# Fitting a minibinder to a DNA alkylation repair protein

The surface covered by the binder was largely helical, with a hydrophobic patch on one side, exposed aromatic rings in the middle, and a stretch rich in arginine and lysine on the other side. It belonged to a DNA alkylation repair protein from Pseudomonadota. None of the binders was made or assayed, so all structures and outcomes here are computed.

Target sequence: MAKKAKPLASPVSVAFTLAWLEKRGSKRVAEGLGRFGIVTKLKVVGVPMATLNAFLKEFGTDQALSLALWKSGCYEARLLAAMVGDPEKVTKAQMNAWAASFENWADCDTACFKLFDQTPHAWELAKKWSASEKEFVKRGGFALMACLALHRKEEPDAKFLAMLPLIEKGAADDRNFVKKGVNWALRGIGQRKSPALKRAAMALAKKLSESKEAHTRWVGKDALRQLSRK

Starting binder sequence: MLFEPPEGVDETPEHWAFLMSFSQNLIAVDENDLTEEDLEEVFDDTIDDMDSDFNLTDEDRQQARELFDALVARR

Computed backbone of the complex, before any changes:
């Protein structure tokens, strides 16, 4: 498991960070996000991902800053919060609170991919969130499953096999971002370097592909097509 | 590498959305073992997914192609 960089000698404040982002934002970029389903009530300053990576490189991880950035009212500060967070200090309470506030697929997936999947809580909360009625909490459950499948290369098959019933249940949901998350999780499990996981994921994909419900059938057909590649 | 834009590529909202979506379609695959033909298939899947969600224009497709070409060249 990769470790995040240690903080620099002098931690930076939320105010400094927000000003740092403001100087590097683009109004054109900010105005373009909504067309790609990145809808938010927060302020958008239009900071590109490369700029957020540069902040992490220069200032390092800082869990207190991470928590403060998430609450700051700025969309890109939420993404940065996930990047500067310390997975060893993330609590279940933090994960549940952030998930309850997800507004779109990007804040959800970034939090899962950059922070939450590195925590010991990710397995339990992926299951819990996959049962949520809230669209982006539920997507977050499946996003965590996909991220765990990619990043936790040393985990036994049994942990991923246990996700398949949850994926099957989630495939009944016709909300687009949940459906796409369910499909992502199924593909992620099947694409691990494990013939047993691939067979199990393909068997589930085939079952779903025969569903009378179009959204369920799409999850299965798409996953089966991708998993059948050489 | 998957969530990081290539050096020298203009970062627009279109590039950012493509980078996130493409990374998701690559996320469970060891990219070092993929041929350029394999990567083209992942690109096509990504474009289809994005079009189904966002109604891509020809300009969106061209920008996605440019980002993809830069990512492949970085390998």
């Amino acid at each position: 498991m990769a470790k995040k960089a240690k903080p620099l000698a002098s931690p930076v404040s939320v105010a400094f960070t927000l000003a740092w982002l403001e100087k590097r934002g683009s109004k054109r970029v900010a105005e373009g996000l909504g067309r790609f389903g990145i809808v938010t009530k927060l302020k958008v300053v239009g900071v590109p991902m490369a700029t957020l990576n540069a902040f992490l490189k220069e200032f390092g991880t800082d869990q207190a800053l991470s928590l403060a950035l998430w609450k700051s009212g700025c969309y890109e500060a939420r993404l940065l919060a996930a990047m500067v967070g310390d997975p060893e200090k993330v609590t279940k309470a933090q994960m549940n609170a952030w998930a309850a506030s997800f507004e779109n697929w990007a804040d959800c997936d970034t939090a899962c991919f950059k922070l939450f999947d590195q925590t010991p809580h990710a397995w339990e909360l992926a299951k819990k969130w996959s049962a949520s009625e809230k669209e982006f909490v539920k997507r977050g459950g499946f996003a965590l499953m996909a991220c765990l499948a990619l990043h936790r290369k040393e985990e036994p098959d049994a942990k991923f096999l246990a996700m398949l019933p949850l994926i099957e249940k989630g495939a009944a949901d016709d909300r687009n971002f949940v459906k796409k998350g369910v499909n992502w999780a199924l593909r992620g499990i099947g694409q691990r370097k494990s013939p047993a996981l691939k067979r199990a994921a393909m068997a589930l994909a085939k079952k779903l592909s025969e569903s009378k419900e179009a959204h369920t059938r799409w999850v299965g057909k798409d996953a089966l097509r991708q998993l059948s590649r050489k | 590498m998957l969530f990081e834009p290539p050096e020298g590529v203009d970062e627009t909202p279109e590039h950012w959305a493509f980078l996130m979506s493409f990374s998701q379609n690559l996320i469970a695959v060891d990219e070092n073992d993929l041929t350029e033909e394999d990567l083209e298939e992942v690109f096509d899947d990504t474009i289809d997914d994005m079009d189904s969600d966002f109604n891509l224009t020809d300009e969106d497709r061209q920008q996605a192609r440019e980002l993809f070409d830069a990512l492949v060249a970085r390998r």

The 75-residue minibinder laid its first helix across target Phe36, Trp105 and Trp184, while its acidic second helix faced target Lys180, Arg225 and Arg229. In each round, a script applied a set of edits to the best design so far.

## The first helix and the hydrophobic patch

In round 1, E14W and W16V were predicted to be tolerated, with binding about the same. Binder Trp14 kept the contact that Glu14 had made with target Phe36 but lost the salt bridge to Arg35. Binder Trp16 had rested against target Ile38, Met49, Leu79 and Ala106, whereas the shorter valine found no steady partner. New contacts from binder Met20 to target Ala106 and binder Asp38 to target Lys230 may have compensated. The starting design was retained.

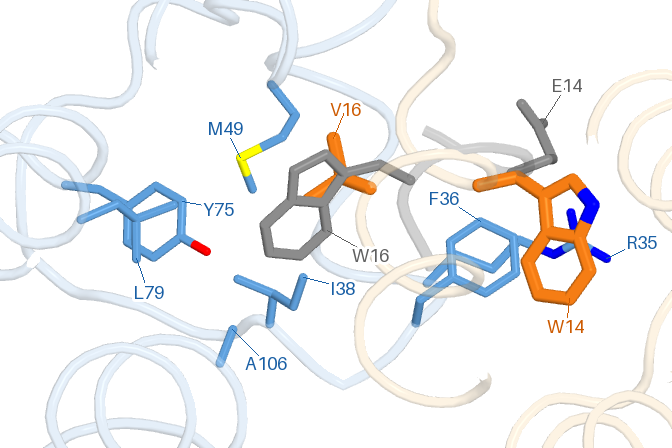
W16V and E14W are shown near target Arg35, Phe36, Ile38 and Met49, with old side chains gray, new ones orange and target residues blue. Only one of the repeated predictions is pictured each time, with dashes for its possible hydrogen bonds; the text goes by what most predictions agree on, which may be fewer bonds.

Round 2 combined W16I with N25D and was predicted to be severely damaging. The variant could not be placed reliably on the target. Binder Trp16 had covered the hydrophobic patch, and binder Asn25 had hydrogen-bonded to target Arg187. Since a similar residue, valine, had been tolerated at position 16, N25D was the likelier cause, although it was not tested alone. Neither edit was kept.

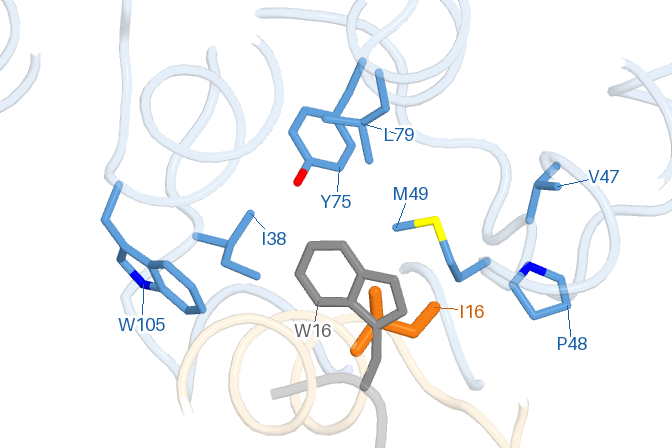
W16I is laid onto the earlier design's pose, beside target Ile38, Met49, Leu79 and Trp105.

## The polar contacts and flanking loops

With E11Q, D45E and D53Y in round 3, computed binding went down sharply, and the edits were discarded. Binder Glu11 had hydrogen-bonded to the backbone of target Met49 and Ala50. Binder Asp45 had formed salt bridges with target Arg225 and Arg229, and binder Asp53 had engaged target Asn176 and Lys180. Changes in charge or reach could have upset these pairings, but there was no dependable model of the new complex to check.

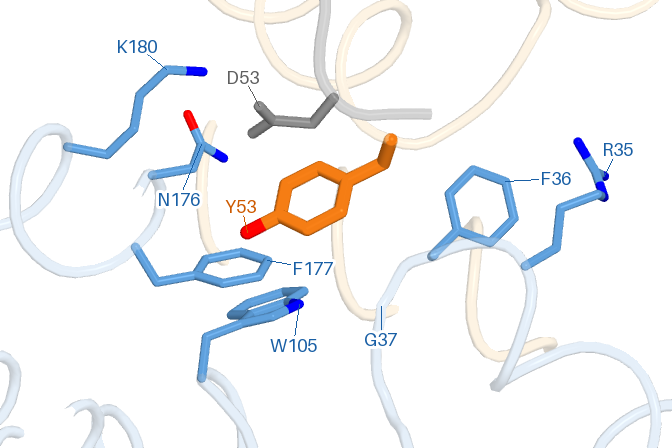
D53Y is superimposed on the earlier pose, near target Asn176, Phe177 and Lys180.

The round 4 variant, carrying F3M and N25F, was predicted to bind more weakly and was dropped. Its position on the target was uncertain. Binder Phe3 had only grazed the surface, so the more plausible cost lay at position 25, where a phenylalanine side chain could not hydrogen-bond to target Arg187.

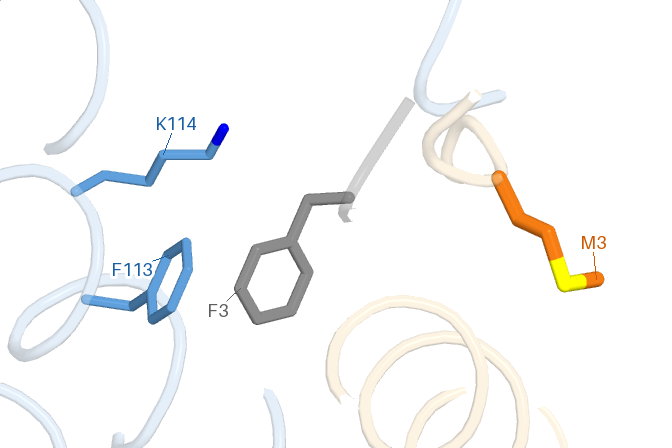
F3M is overlaid on the earlier pose, with target Phe113 and Lys114.

Round 5 introduced D33N, E41M and D53S, which left computed binding essentially unchanged. Binder Ser53 hydrogen-bonded to target Asn176 and Lys180, suggesting that a small polar group could stand in for the charged one. Binder Met41 settled against target Arg229, while position 33 lost its faint contact with target Lys193. The backbone hydrogen bond between binder Gln24 and target Trp184 also disappeared. The edits were not adopted.

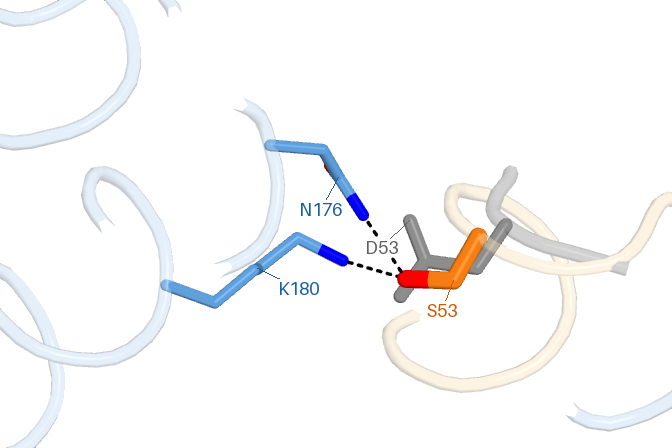
D53S is shown with target Asn176 and Lys180.

E11W, E14Q and Q24E, in round 6, were predicted to be tolerated but were not carried forward. Binder Trp11 still lay against target Pro48 and Ala50, and binder Gln14 against target Phe36, though both positions lost their polar interactions. Binder Gln24 had hydrogen-bonded to target Asp109. Glutamate put a like charge beside that aspartate but gained a salt bridge to target Arg139, and these effects may have offset each other.

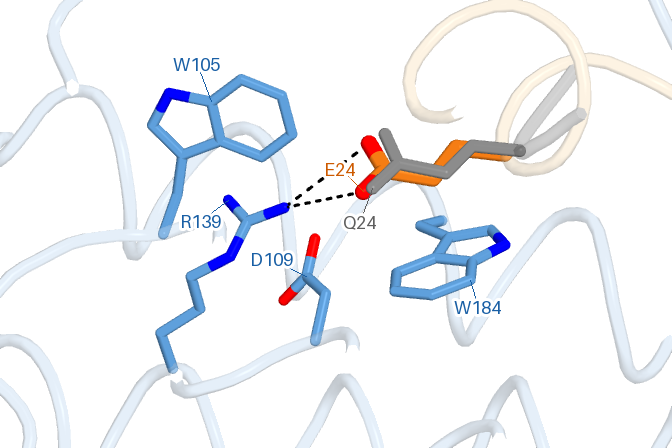
Q24E appears among target Trp105, Asp109, Arg139 and Trp184.

In round 7, P5V and I27L were expected to leave affinity much as it was. Binder Val5 lost the contact that proline had made with target Ala50, while binder Leu27 sat against target Leu150, which isoleucine had only brushed. One small loop contact had apparently been traded for another, and the starting design stayed in place.

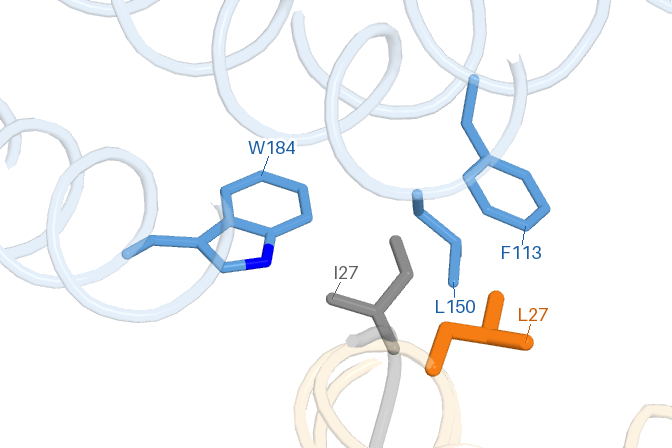
I27L is shown near target Phe113, Leu150 and Trp184.

## The basic stretch and the aromatic center

Round 8 brought D45Y, D49N and D60N, which were expected to reduce affinity greatly and were rejected. Binder Asp45 had paired with target Arg225 and Arg229, binder Asp49 had lain near target Lys180, and binder Asp60 had paired with target Arg35. No reliable arrangement emerged for the variant. Stripping negative charge from a face that met so many basic residues was the probable cause.

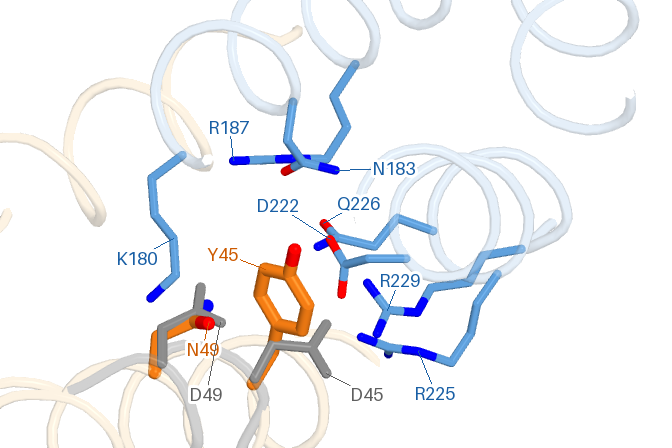
D45Y and D49N are laid onto the earlier pose, near target Lys180, Arg225 and Arg229.

After A17L, N25A and D45Q in round 9, the design was predicted to bind far worse and was set aside. Its placement was again unresolved. Alanine could not reproduce the hydrogen bond from binder Asn25 to target Arg187, and glutamine lacked the charge of binder Asp45. Leucine may also have crowded target Phe36, where binder Ala17 had rested. These effects could not be separated.

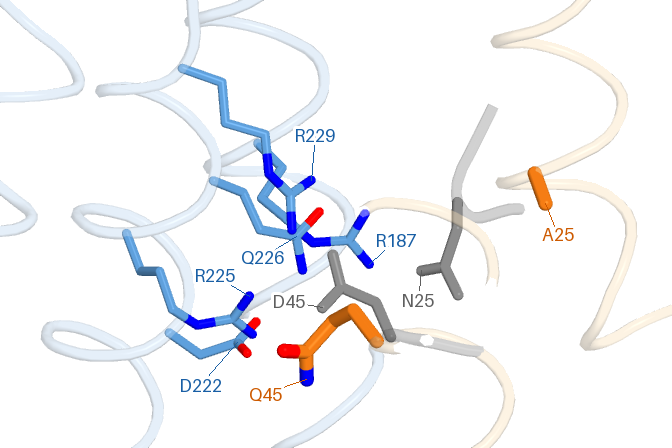
D45Q and N25A are superimposed on the earlier pose, with target Arg187, Arg225 and Arg229.

Q24F and S52W, in round 10, were predicted to be highly damaging and were not kept. Binder Gln24 had hydrogen-bonded to target Asp109, and binder Ser52 to target Lys180. Bulky rings probably suited these charged partners poorly, although the new complex was too uncertain for its contacts to be read.

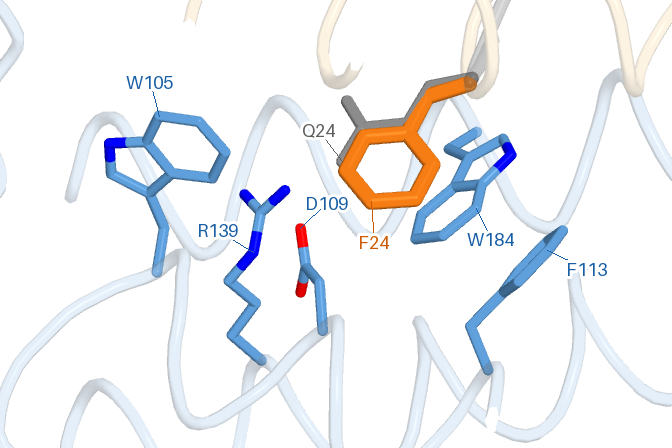
Q24F is shown with target Trp105, Asp109, Phe113 and Trp184.

## The amino-terminal loop and its neighbors

In round 11, P5I, E11Y and I27Y made little difference to computed binding. Binder Ile5 reached target Met49 as well as Ala50, binder Tyr27 met target Gln191, and binder Glu7 gained a salt bridge to target Lys57. Binder Tyr11 stayed against target Pro48 and Ala50 but gave up the glutamate's hydrogen bonds, perhaps canceling those gains. The starting design remained the best so far.

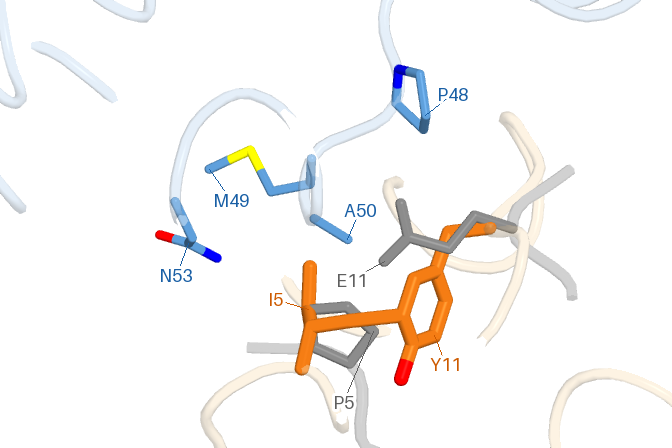
E11Y and P5I appear beside target Pro48, Met49, Ala50 and Asn53.

Round 12 paired F3E with E14L, and the variant was predicted to bind much more tightly, becoming the best design so far. Binder Glu3, like the phenylalanine before it, only skimmed the target. Binder Leu14 lost the salt bridge to target Arg35 but offered a nonpolar partner to Phe36. Nearby, binder Trp16 gained contact with target Leu33, and binder Leu19 with target Met49.

The first helix may thus have seated better on the hydrophobic patch. However, tryptophan and glutamine at position 14 had also touched target Phe36 in variants that brought no gain, and neither new edit could be credited alone.

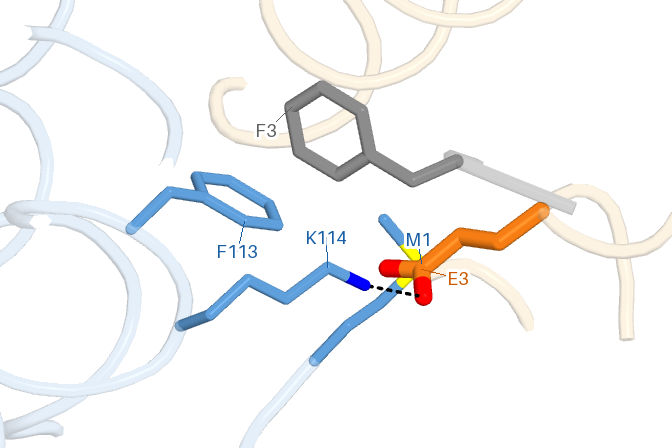
F3E is shown with target Met1, Phe113 and Lys114.

## Along the face of the first helix

A17W and N25Y, added to this new design in round 13, sent computed binding steeply down. Binder Trp17 lay against target Trp105 and Phe177, whereas alanine had touched Phe36. Binder Tyr25 met target Gln191 and hydrogen-bonded to Gln226 in place of Arg187. The binder shifted, and its Pro13 left target Val29 and Gly32, suggesting that the larger side chains did not fit the original arrangement. Both edits were discarded.

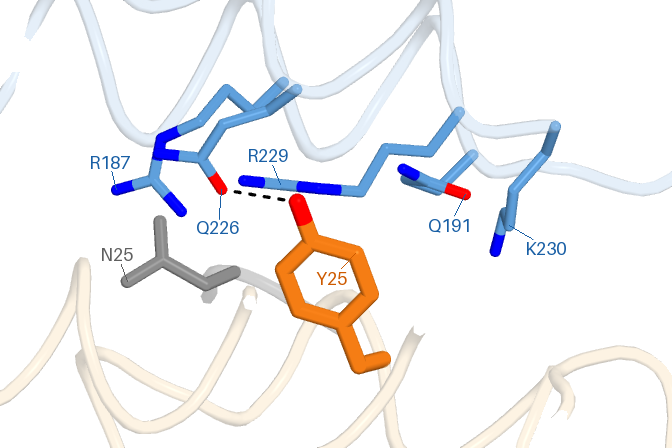
N25Y is shown near target Arg187, Gln191 and Gln226, with the old binder laid onto the new pose.

In round 14, M20Q and D53E were expected to reduce affinity substantially and were rejected. Binder Gln20 still touched target Trp105 and added a hydrogen bond to Thr110, while binder Glu53 kept the aspartate's partners. Elsewhere, binder Glu4 lost a salt bridge to target Lys57, and binder Pro5 and Leu19 parted from target Met49. The contacts at the edited sites did not explain so large a drop.

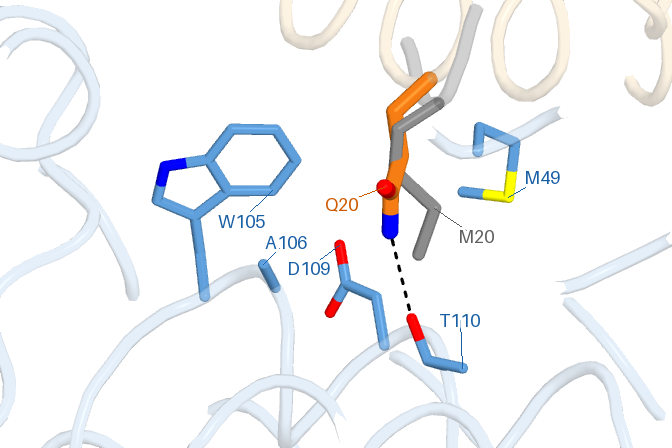
M20Q appears among target Met49, Trp105, Asp109 and Thr110.

The round 15 variant, with P13R, S23M and I27Y, was predicted to bind worse and was not retained. Binder Pro13 had fitted against target Val29, Gly32 and Phe36. Arginine kept only the Gly32 contact and brought positive charge close to target Arg28 and Arg35, a likely source of repulsion. Binder Met23 made only glancing contact, and binder Tyr27 lay against target Leu150 and Gln191. The contacts gained by binder Trp16 and Leu19 in round 12 were lost.

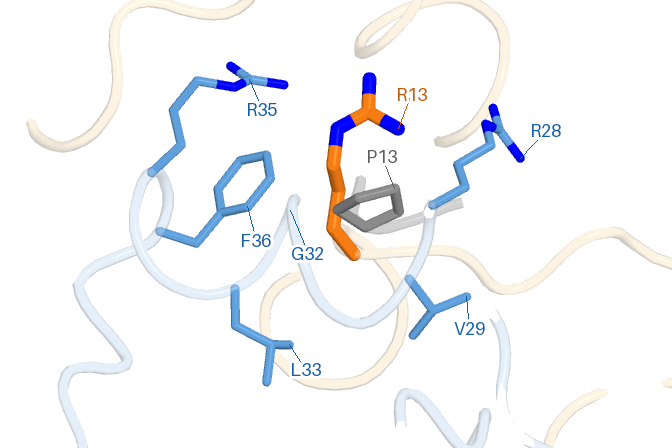
P13R is shown beside target Arg28, Val29, Gly32 and Arg35.

In round 16, W16D, A17V and I27P were predicted to be advantageous, and all were carried forward. Binder Asp16 gave up much of the tryptophan's hydrophobic contact but stayed against target Pro48 and Met49, hydrogen-bonding to the Met49 backbone. Binder Val17 reached target Trp105 as well as Phe36, while binder Pro27 remained peripheral. Contacts formed between binder Pro13 and target Leu33 and between binder Gln24 and target Phe113, among others.

The new hydrogen bond and a snugger fit at position 17 may have supplied the gain. The same outlying contacts disappeared as in round 14, so their loss alone was unlikely to explain that earlier drop.

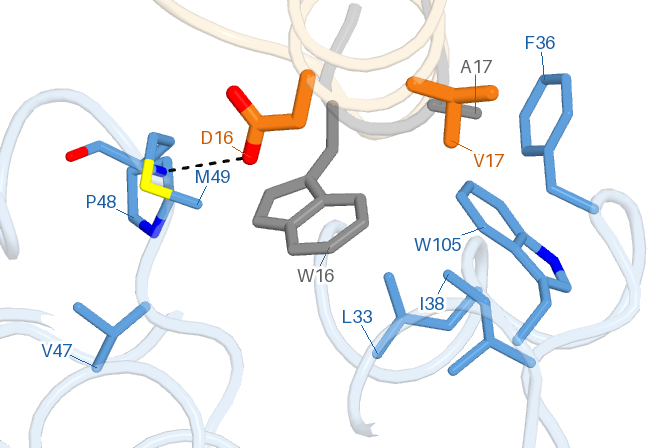
W16D and A17V are shown with target Phe36, Pro48, Met49 and Trp105.

## The whole interface

The best design overall came from round 16. It carried F3E, E14L, W16D, A17V and I27P and was predicted to bind far better than the starting design.

Final binder sequence: MLEEPPEGVDETPLHDVFLMSFSQNLPAVDENDLTEEDLEEVFDDTIDDMDSDFNLTDEDRQQARELFDALVARR

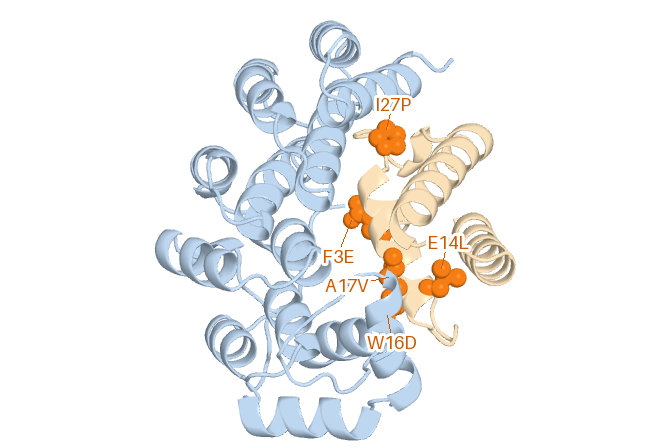
The final complex is shown with the target pale blue, the binder pale orange and the side chains that differ from the start as orange spheres.

Because edits always came in groups, the preferences of single positions remained inferences. Around target Phe36 and Trp105, the predictions favored small to medium nonpolar binder residues: Pro13, Leu14 and Val17. Binder position 16 did not need a large ring, and the best design used an aspartate there to reach the target backbone. Loop positions 5, 11 and 27 accepted varied side chains.

On the polar surface, the predictions favored keeping binder Asn25 at target Arg187, binder Asp45 at target Arg225 and Arg229, and binder Asp60 at target Arg35. Short polar side chains at binder positions 52 and 53 suited target Lys180, and glutamine or glutamate served at binder position 24. The binder changes to avoid, judging by the variants predicted to bind worse, were positive charge at 13, residues larger than valine at 17, aromatic rings at 24, 25, 52 or 53, the pairing of M20Q with D53E, and broad removal of the acids facing the target's basic residues.